# Substitutions in a minibinder against ribose-5-phosphate isomerase

The target was ribose-5-phosphate isomerase from Clostridiaceae, possibly a single domain of it.

Target sequence: MSIEEKYELIIRAICEVKGIEKDDIFTILKDNNCKYLLFLMMRKYKCNYTDRVKEKLNINNNRTINTNLKKAKEKFLINRDFRETYFEISNLVQNEIKKTGEKIS

Starting binder, 76 residues: QVSEEELAEDAENLAPMTGEELLAFFELVVGDPDEEAYEEFERLVEAYEEHGGKDEEVVIEIVRFIEEVEAEEEEQ

Backbone model:
Amino acid sequence: MSIEEKYELIIRAICEVKGIEKDDIFTILKDNNCKYLLFLMMRKYKCNYTDRVKEKLNINNNRTINTNLKKAKEKFLINRDFRETYFEISNLVQNEIKKTGEKIS
Amino acid sequence: QVSEEELAEDAENLAPMTGEELLAFFELVVGDPDEEAYEEFERLVEAYEEHGGKDEEVVIEIVRFIEEVEAEEEEQ
Repeated sequence: MSIEEKYELIIRAICEVKGIEKDDIFTILKDNNCKYLLFLMMRKYKCNYTDRVKEKLNINNNRTINTNLKKAKEKFLINRDFRETYFEISNLVQNEIKKTGEKIS
Repeated sequence: QVSEEELAEDAENLAPMTGEELLAFFELVVGDPDEEAYEEFERLVEAYEEHGGKDEEVVIEIVRFIEEVEAEEEEQ
């Protein structure tokens, strides 16, 4: 699965779980919890930060990525509702990845 | 260095987690743990689950292990 496919899948899954309009990255970036979930999913599924992805996310340097990941890990540690949302999103992403991977040549 | 007060606070937060949540947290903190780190963490989670999360020594050991592996990554 390509990096762009992973990125789009992650965005769609967040939008679906959080009740955000499909592919509304702007709303995701405004809400700290949605933004934290985005960075955690990017890390979990090894969705690399290409120049194109960084531009879409308005990321100017790796420090921004590391800062958000640190805050997201802290939120995951202390907040059960955040963890439950994380797993809901992860399940959607994982199921879509399985559908793609189950097509054996 | 991590103080004893920080360890106790982290252990209090981790104690209500399931084994699945603990594994997810470990992966998030460490990023790409090697096979040896995974095996050791899974052993700790198995001990944690045997006591239903009530063995403070096991929970504190889990917190210490996560902090040690995280600190090793920061040195790079």

The site was largely helical, with hydrophobic L40, F76, L77, Y86 and F87 alongside basic R43, K73 and R83. The binder met it through helix 1, helix 2 and the loop between them. Every structure and binding outcome here was computed, not measured. Substitutions were made in the best binder so far, called the parent sequence, and the contact partners named for them belong to the target.

## E20→Q + F25→M

On helix 2, E20 lay against F87, and F25 against F76 and L77. With both replaced, the binder was predicted to grip more loosely than the parent sequence. No reliable pose emerged, so the cost of losing the aromatic ring can only be surmised.

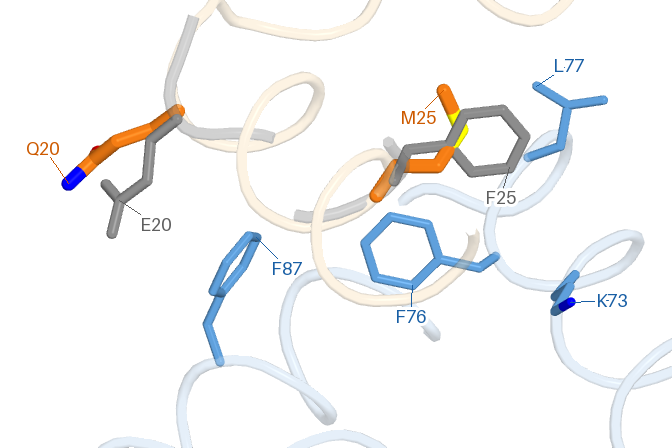
E20→Q and F25→M near K73, F76, L77 and F87, with old side chains gray, new ones orange and target residues blue. Only one of the repeated predictions is pictured each time, with dashes for its possible hydrogen bonds; a bond that most other predictions lack is treated as absent in the text.

## E21→K + E27→R

E21 formed a salt bridge with R83 and touched F87, while E27, further along helix 2, grazed R43 and K44. This design was a weaker binder in the prediction. Its placement was uncertain, but positive charges facing basic residues plausibly caused repulsion.

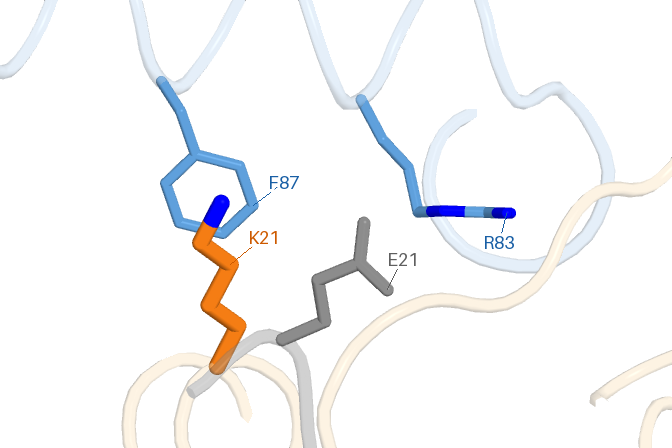
E21→K beside target R83 and F87.

## D10→N + N13→D + F25→E

On helix 1, D10 skimmed L77 and N13 rested on it; F25 covered F76 and L77. Predicted binding suffered. The complex was poorly defined, though a carboxylate at 25 would probably sit badly on hydrophobic surface.

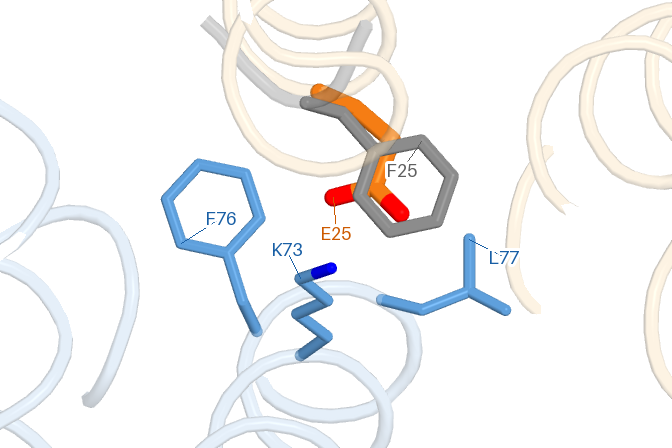
F25→E beside target K73, F76 and L77.

## N13→E + E21→Q

N13 contacted L77, and E21 paired with R83. Modelled binding deteriorated relative to the parent sequence. Without a dependable pose, I could not tell whether the charge near L77 or the neutralized position 21 mattered more.

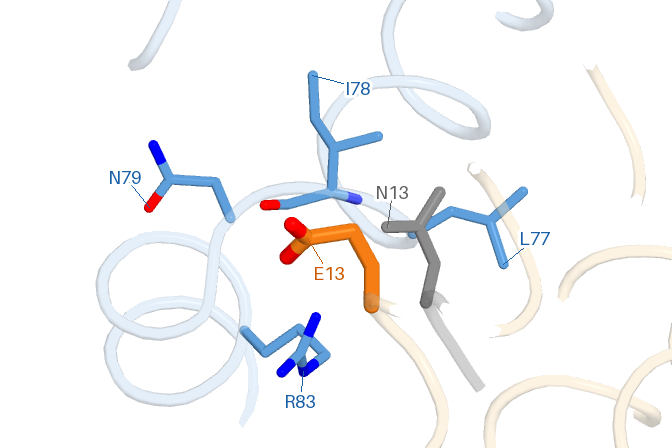
N13→E near target L77, I78, N79 and R83.

## E20→Y + E21→Y + E27→A

E20 and E21 shared F87, E21 also held R83, and E27 lay at the edge of R43 and K44. The design behaved as a compromised binder in the calculation. It found no clear pose; removing three acids may have reduced attraction to this basic site.

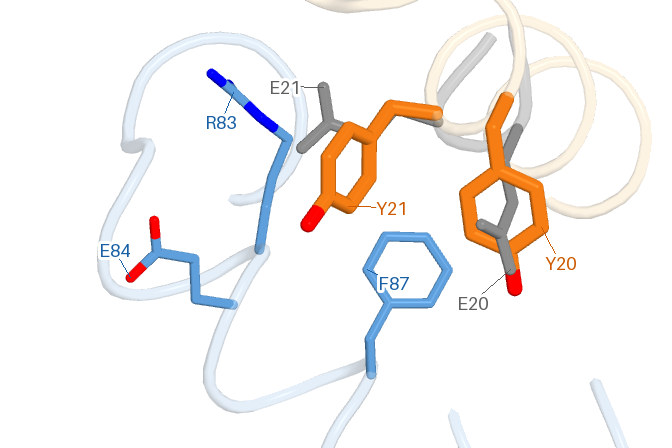
E20→Y and E21→Y near target R83, E84 and F87.

## D10→F + N13→M + M17→E

All three original residues met L77, D10 only faintly, and M17 in the loop also reached R83. The substitutions were expected to weaken binding. The geometry was unresolved, but a charge at 17 may have cost more than the added hydrophobic groups returned.

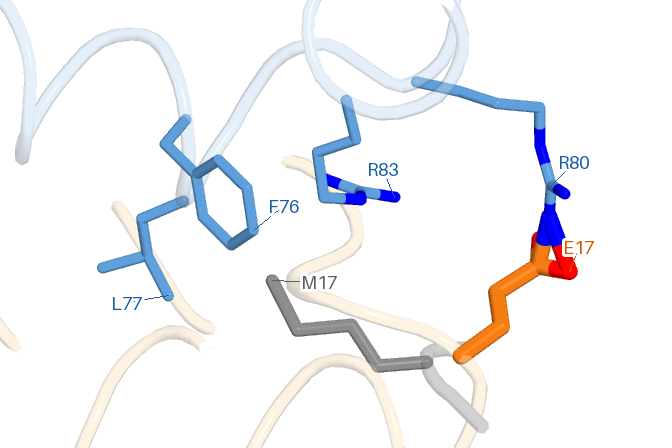
M17→E near target F76, L77, R80 and R83.

## M17→E + L28→Y

M17 spanned L77 and R83. L28, on helix 2, nestled among L40, F76 and Y86, with backbone hydrogen bonds to R43 and K73. Once both were changed, the predicted grip loosened, leaving the starting binder as the parent sequence. No pose was trustworthy; crowding by tyrosine and the charge at 17 were both possible causes.

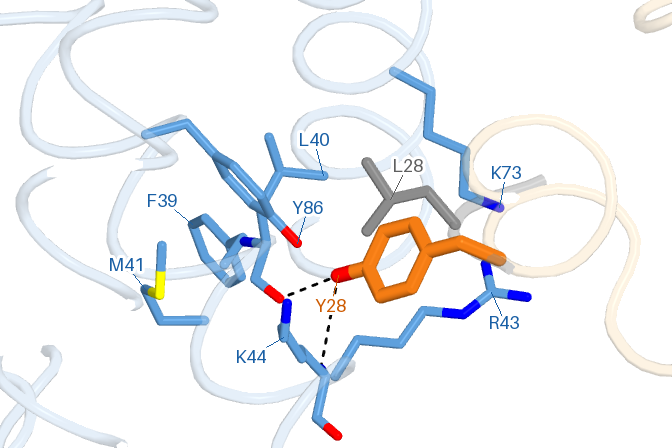
L28→Y among target residues including L40, R43, K73 and Y86.

## L28→I + V29→T

L28 occupied that hydrophobic cluster, and its neighbour V29 made a backbone hydrogen bond to R43. Set against the parent sequence, this design was a far stronger predicted binder, and both substitutions were carried forward.

I28 kept L40, F76, Y86 and the bond to R43, while trading its K73 hydrogen bond for packing. T29 gave up R43 and also leaned on K73. Elsewhere, binder A24 gained F76, F25 gained K73, and E70 on helix 4 formed a salt bridge with K73. The pair seems to have seated helix 2 better, though neither substitution was tested alone.

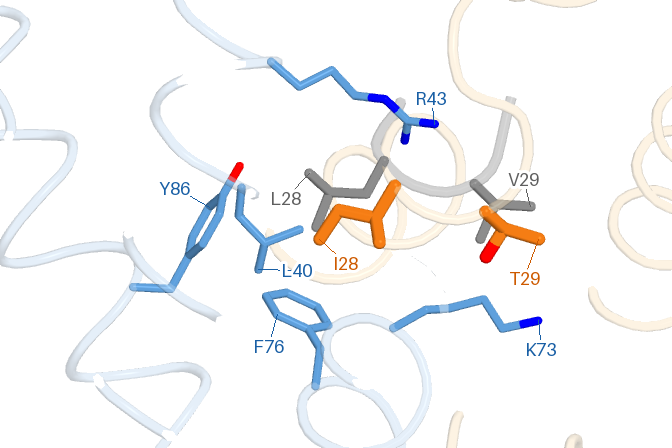
L28→I and V29→T among target L40, R43, K73, F76 and Y86.

## D10→L + E21→Q

D10 scarcely reached L77, whereas E21 was salt-bridged to R83. Computed binding was essentially unaffected, and the parent sequence stayed. L10 settled onto L77, and Q21 still lay against R83 and F87. Either the salt bridge was dispensable or the leucine offset its loss.

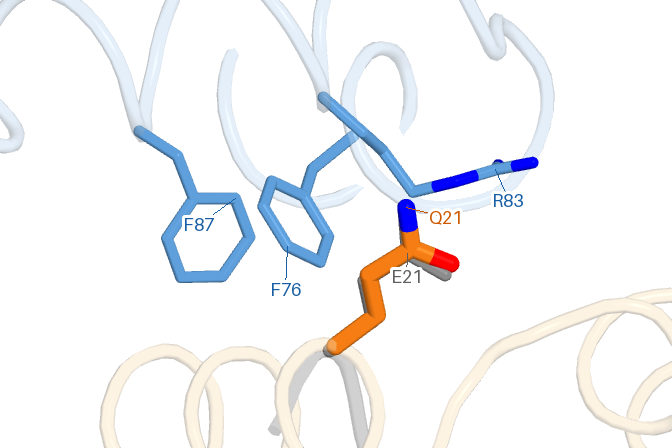
E21→Q beside target F76, R83 and F87.

## N13→Y + F25→Y + E74→K

N13 touched L77, F25 covered K73, F76 and L77, and E74 on helix 4 had no lasting partner. Predicted binding improved, making this the parent sequence.

Y13 stretched across L77 and I78, Y25 retained the phenylalanine's contacts, and K74 remained unengaged. The wider hydrophobic coverage at 13 is an attractive explanation, but it was not isolated.

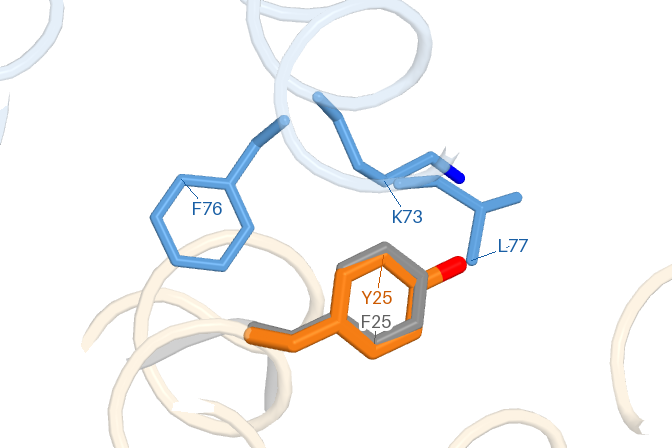
F25→Y beside target K73, F76 and L77.

## D10→S + E20→K

D10 brushed L77, and E20 rested on F87. The design was modelled as equivalent to the parent sequence and was not kept. S10 and K20 made the same contacts as before, suggesting that F87 used the aliphatic stem at 20 regardless of charge.

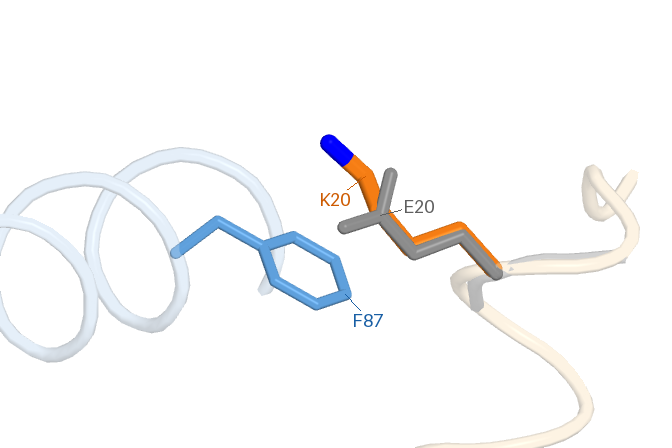
E20→K beside target F87.

## L14→F + G31→L + D32→S

L14 on helix 1 sat against L77; in the loop after helix 2, G31 grazed R43 and D32 grazed K46. These substitutions were expected to make binding weaker. F14 still met L77, L31 only brushed R43 and K46, and S32 stayed marginal, so the contacts did not explain the loss.

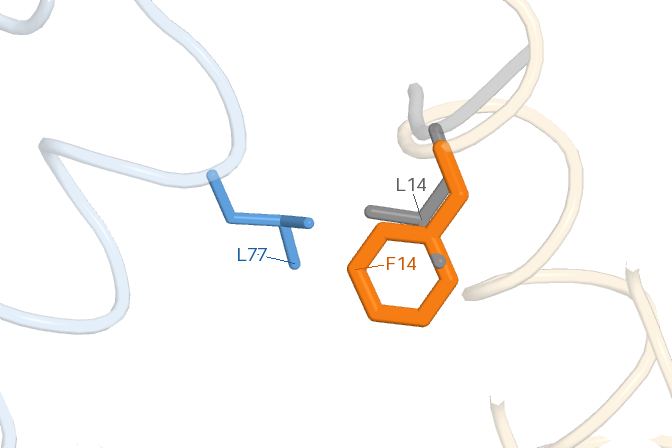
L14→F beside target L77.

## E21→D + E27→G + I28→H

E21 and E27 formed salt bridges with R83 and K44 respectively, and I28 sat among L40, K73, F76 and Y86. With these replaced, the binder was predicted to hold far more loosely. No convincing pose remained. A polar ring in the hydrophobic cluster, a helix-destabilizing glycine and a shorter acid could each have contributed.

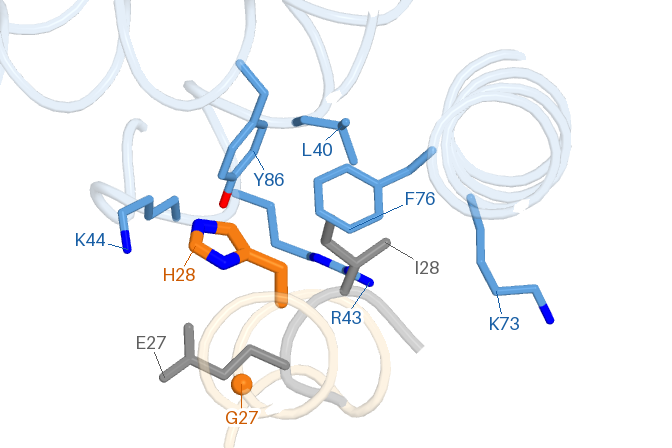
I28→H and E27→G, laid onto the parent sequence's pose, near target L40, R43, K44, K73, F76 and Y86.

## Y25→I + G31→Y

Y25 lay across K73, F76 and L77, while G31 hardly met R43. This design was a far weaker binder in the model.

Y31 gained packing on R43, but I25 no longer reached K73; binder L14 also lost L77, and T29 lost K73. A short, branched side chain probably could not replace the broad ring, although Y31 may share the blame.

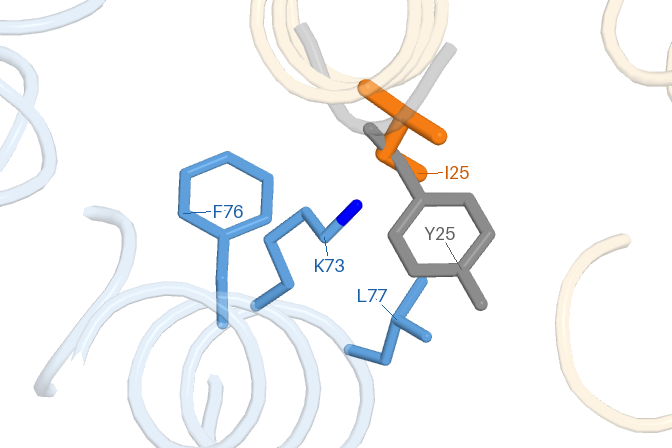
Y25→I beside target K73, F76 and L77.

## V2→L + G31→K

V2, near the N terminus, had no persistent target contact, and G31 only skirted R43. Here computed binding improved, and both substitutions entered the parent sequence.

L2 stayed unengaged, K31 lay along R43, and binder E67 on helix 4 gained a salt bridge with K73. Since lysine and arginine are both positive, any direct benefit presumably came from the lysine's hydrocarbon stem. An indirect effect of L2 cannot be excluded.

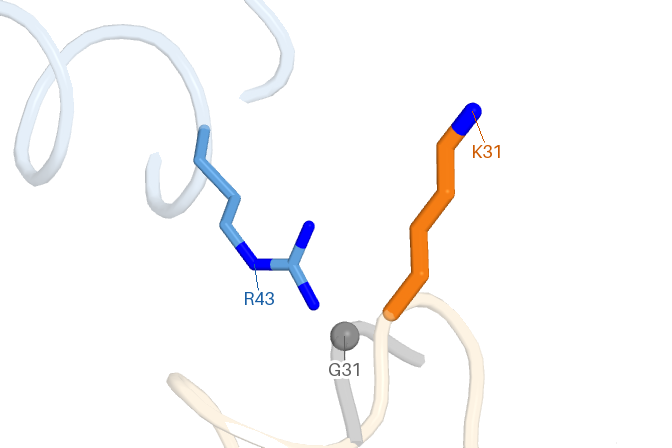
G31→K beside target R43.

## E21→Q + T29→Q

E21 engaged R83 and F87, and T29 pressed against K73. Predicted binding deteriorated sharply, with no credible pose. Because E21→Q had been tolerated alongside D10→L, suspicion fell on the longer side chain at 29, though the background had since changed.

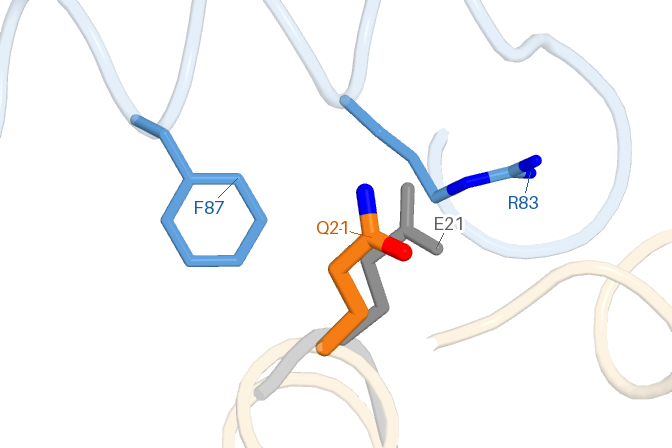
E21→Q, laid onto the parent sequence's pose, beside target R83 and F87.

## E21→N + T29→E

Again E21 was paired with R83 and touching F87, and T29 lay on K73. The design behaved as a severely compromised binder in the prediction.

N21 hydrogen-bonded to R83 but lost F87 and the salt bridge, while E29 gained a salt bridge with K73. Binder V63 picked up L77, but Y13 lost L77, K31 lost R43, and D32 lost its salt bridge with K46. The binder had apparently shifted at a cost the new ion pair could not repay.

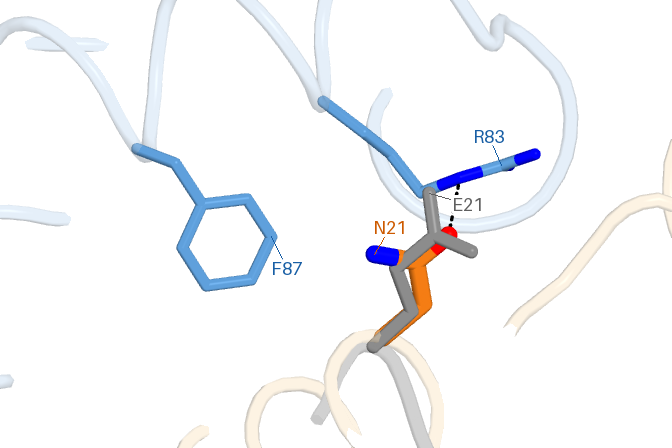
E21→N beside target R83 and F87.

## The resulting binder and what the target favored

The best design carried V2→L + N13→Y + F25→Y + L28→I + V29→T + G31→K + E74→K. It was predicted to bind far better than the starting binder, with a confidently modelled interface.

Final sequence: QLSEEELAEDAEYLAPMTGEELLAYFEITVKDPDEEAYEEFERLVEAYEEHGGKDEEVVIEIVRFIEEVEAEEKEQ

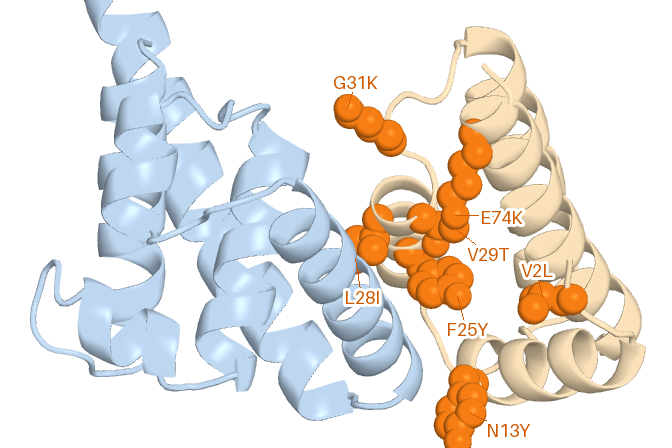
The whole final complex, with the target pale blue, the binder pale orange and side chains differing from the start as orange spheres.

The predictions favored a binder anchored by helix 2, with isoleucine at 28 among target L40, F76 and Y86, compact threonine at 29 against K73, and an aromatic ring at 25 over K73, F76 and L77. Binder Y13, L14 and M17 completed the cover of L77, and A24 fitted against F76, Y86 and F87. Around this core, the favored design had acids at 21, 32, 67 and 70 facing target R83, K46 and K73, and lysine at 31 along R43. Binder positions 10 and 20 appeared more forgiving.

Because substitutions always came in groups, these individual preferences remain inferences. With that caveat, the predictions argued against acids at 17 or 25, losing the ring at 25, tyrosine or histidine at 28, longer polar side chains at 29, and shortening or reversing the charge of the acid at 21.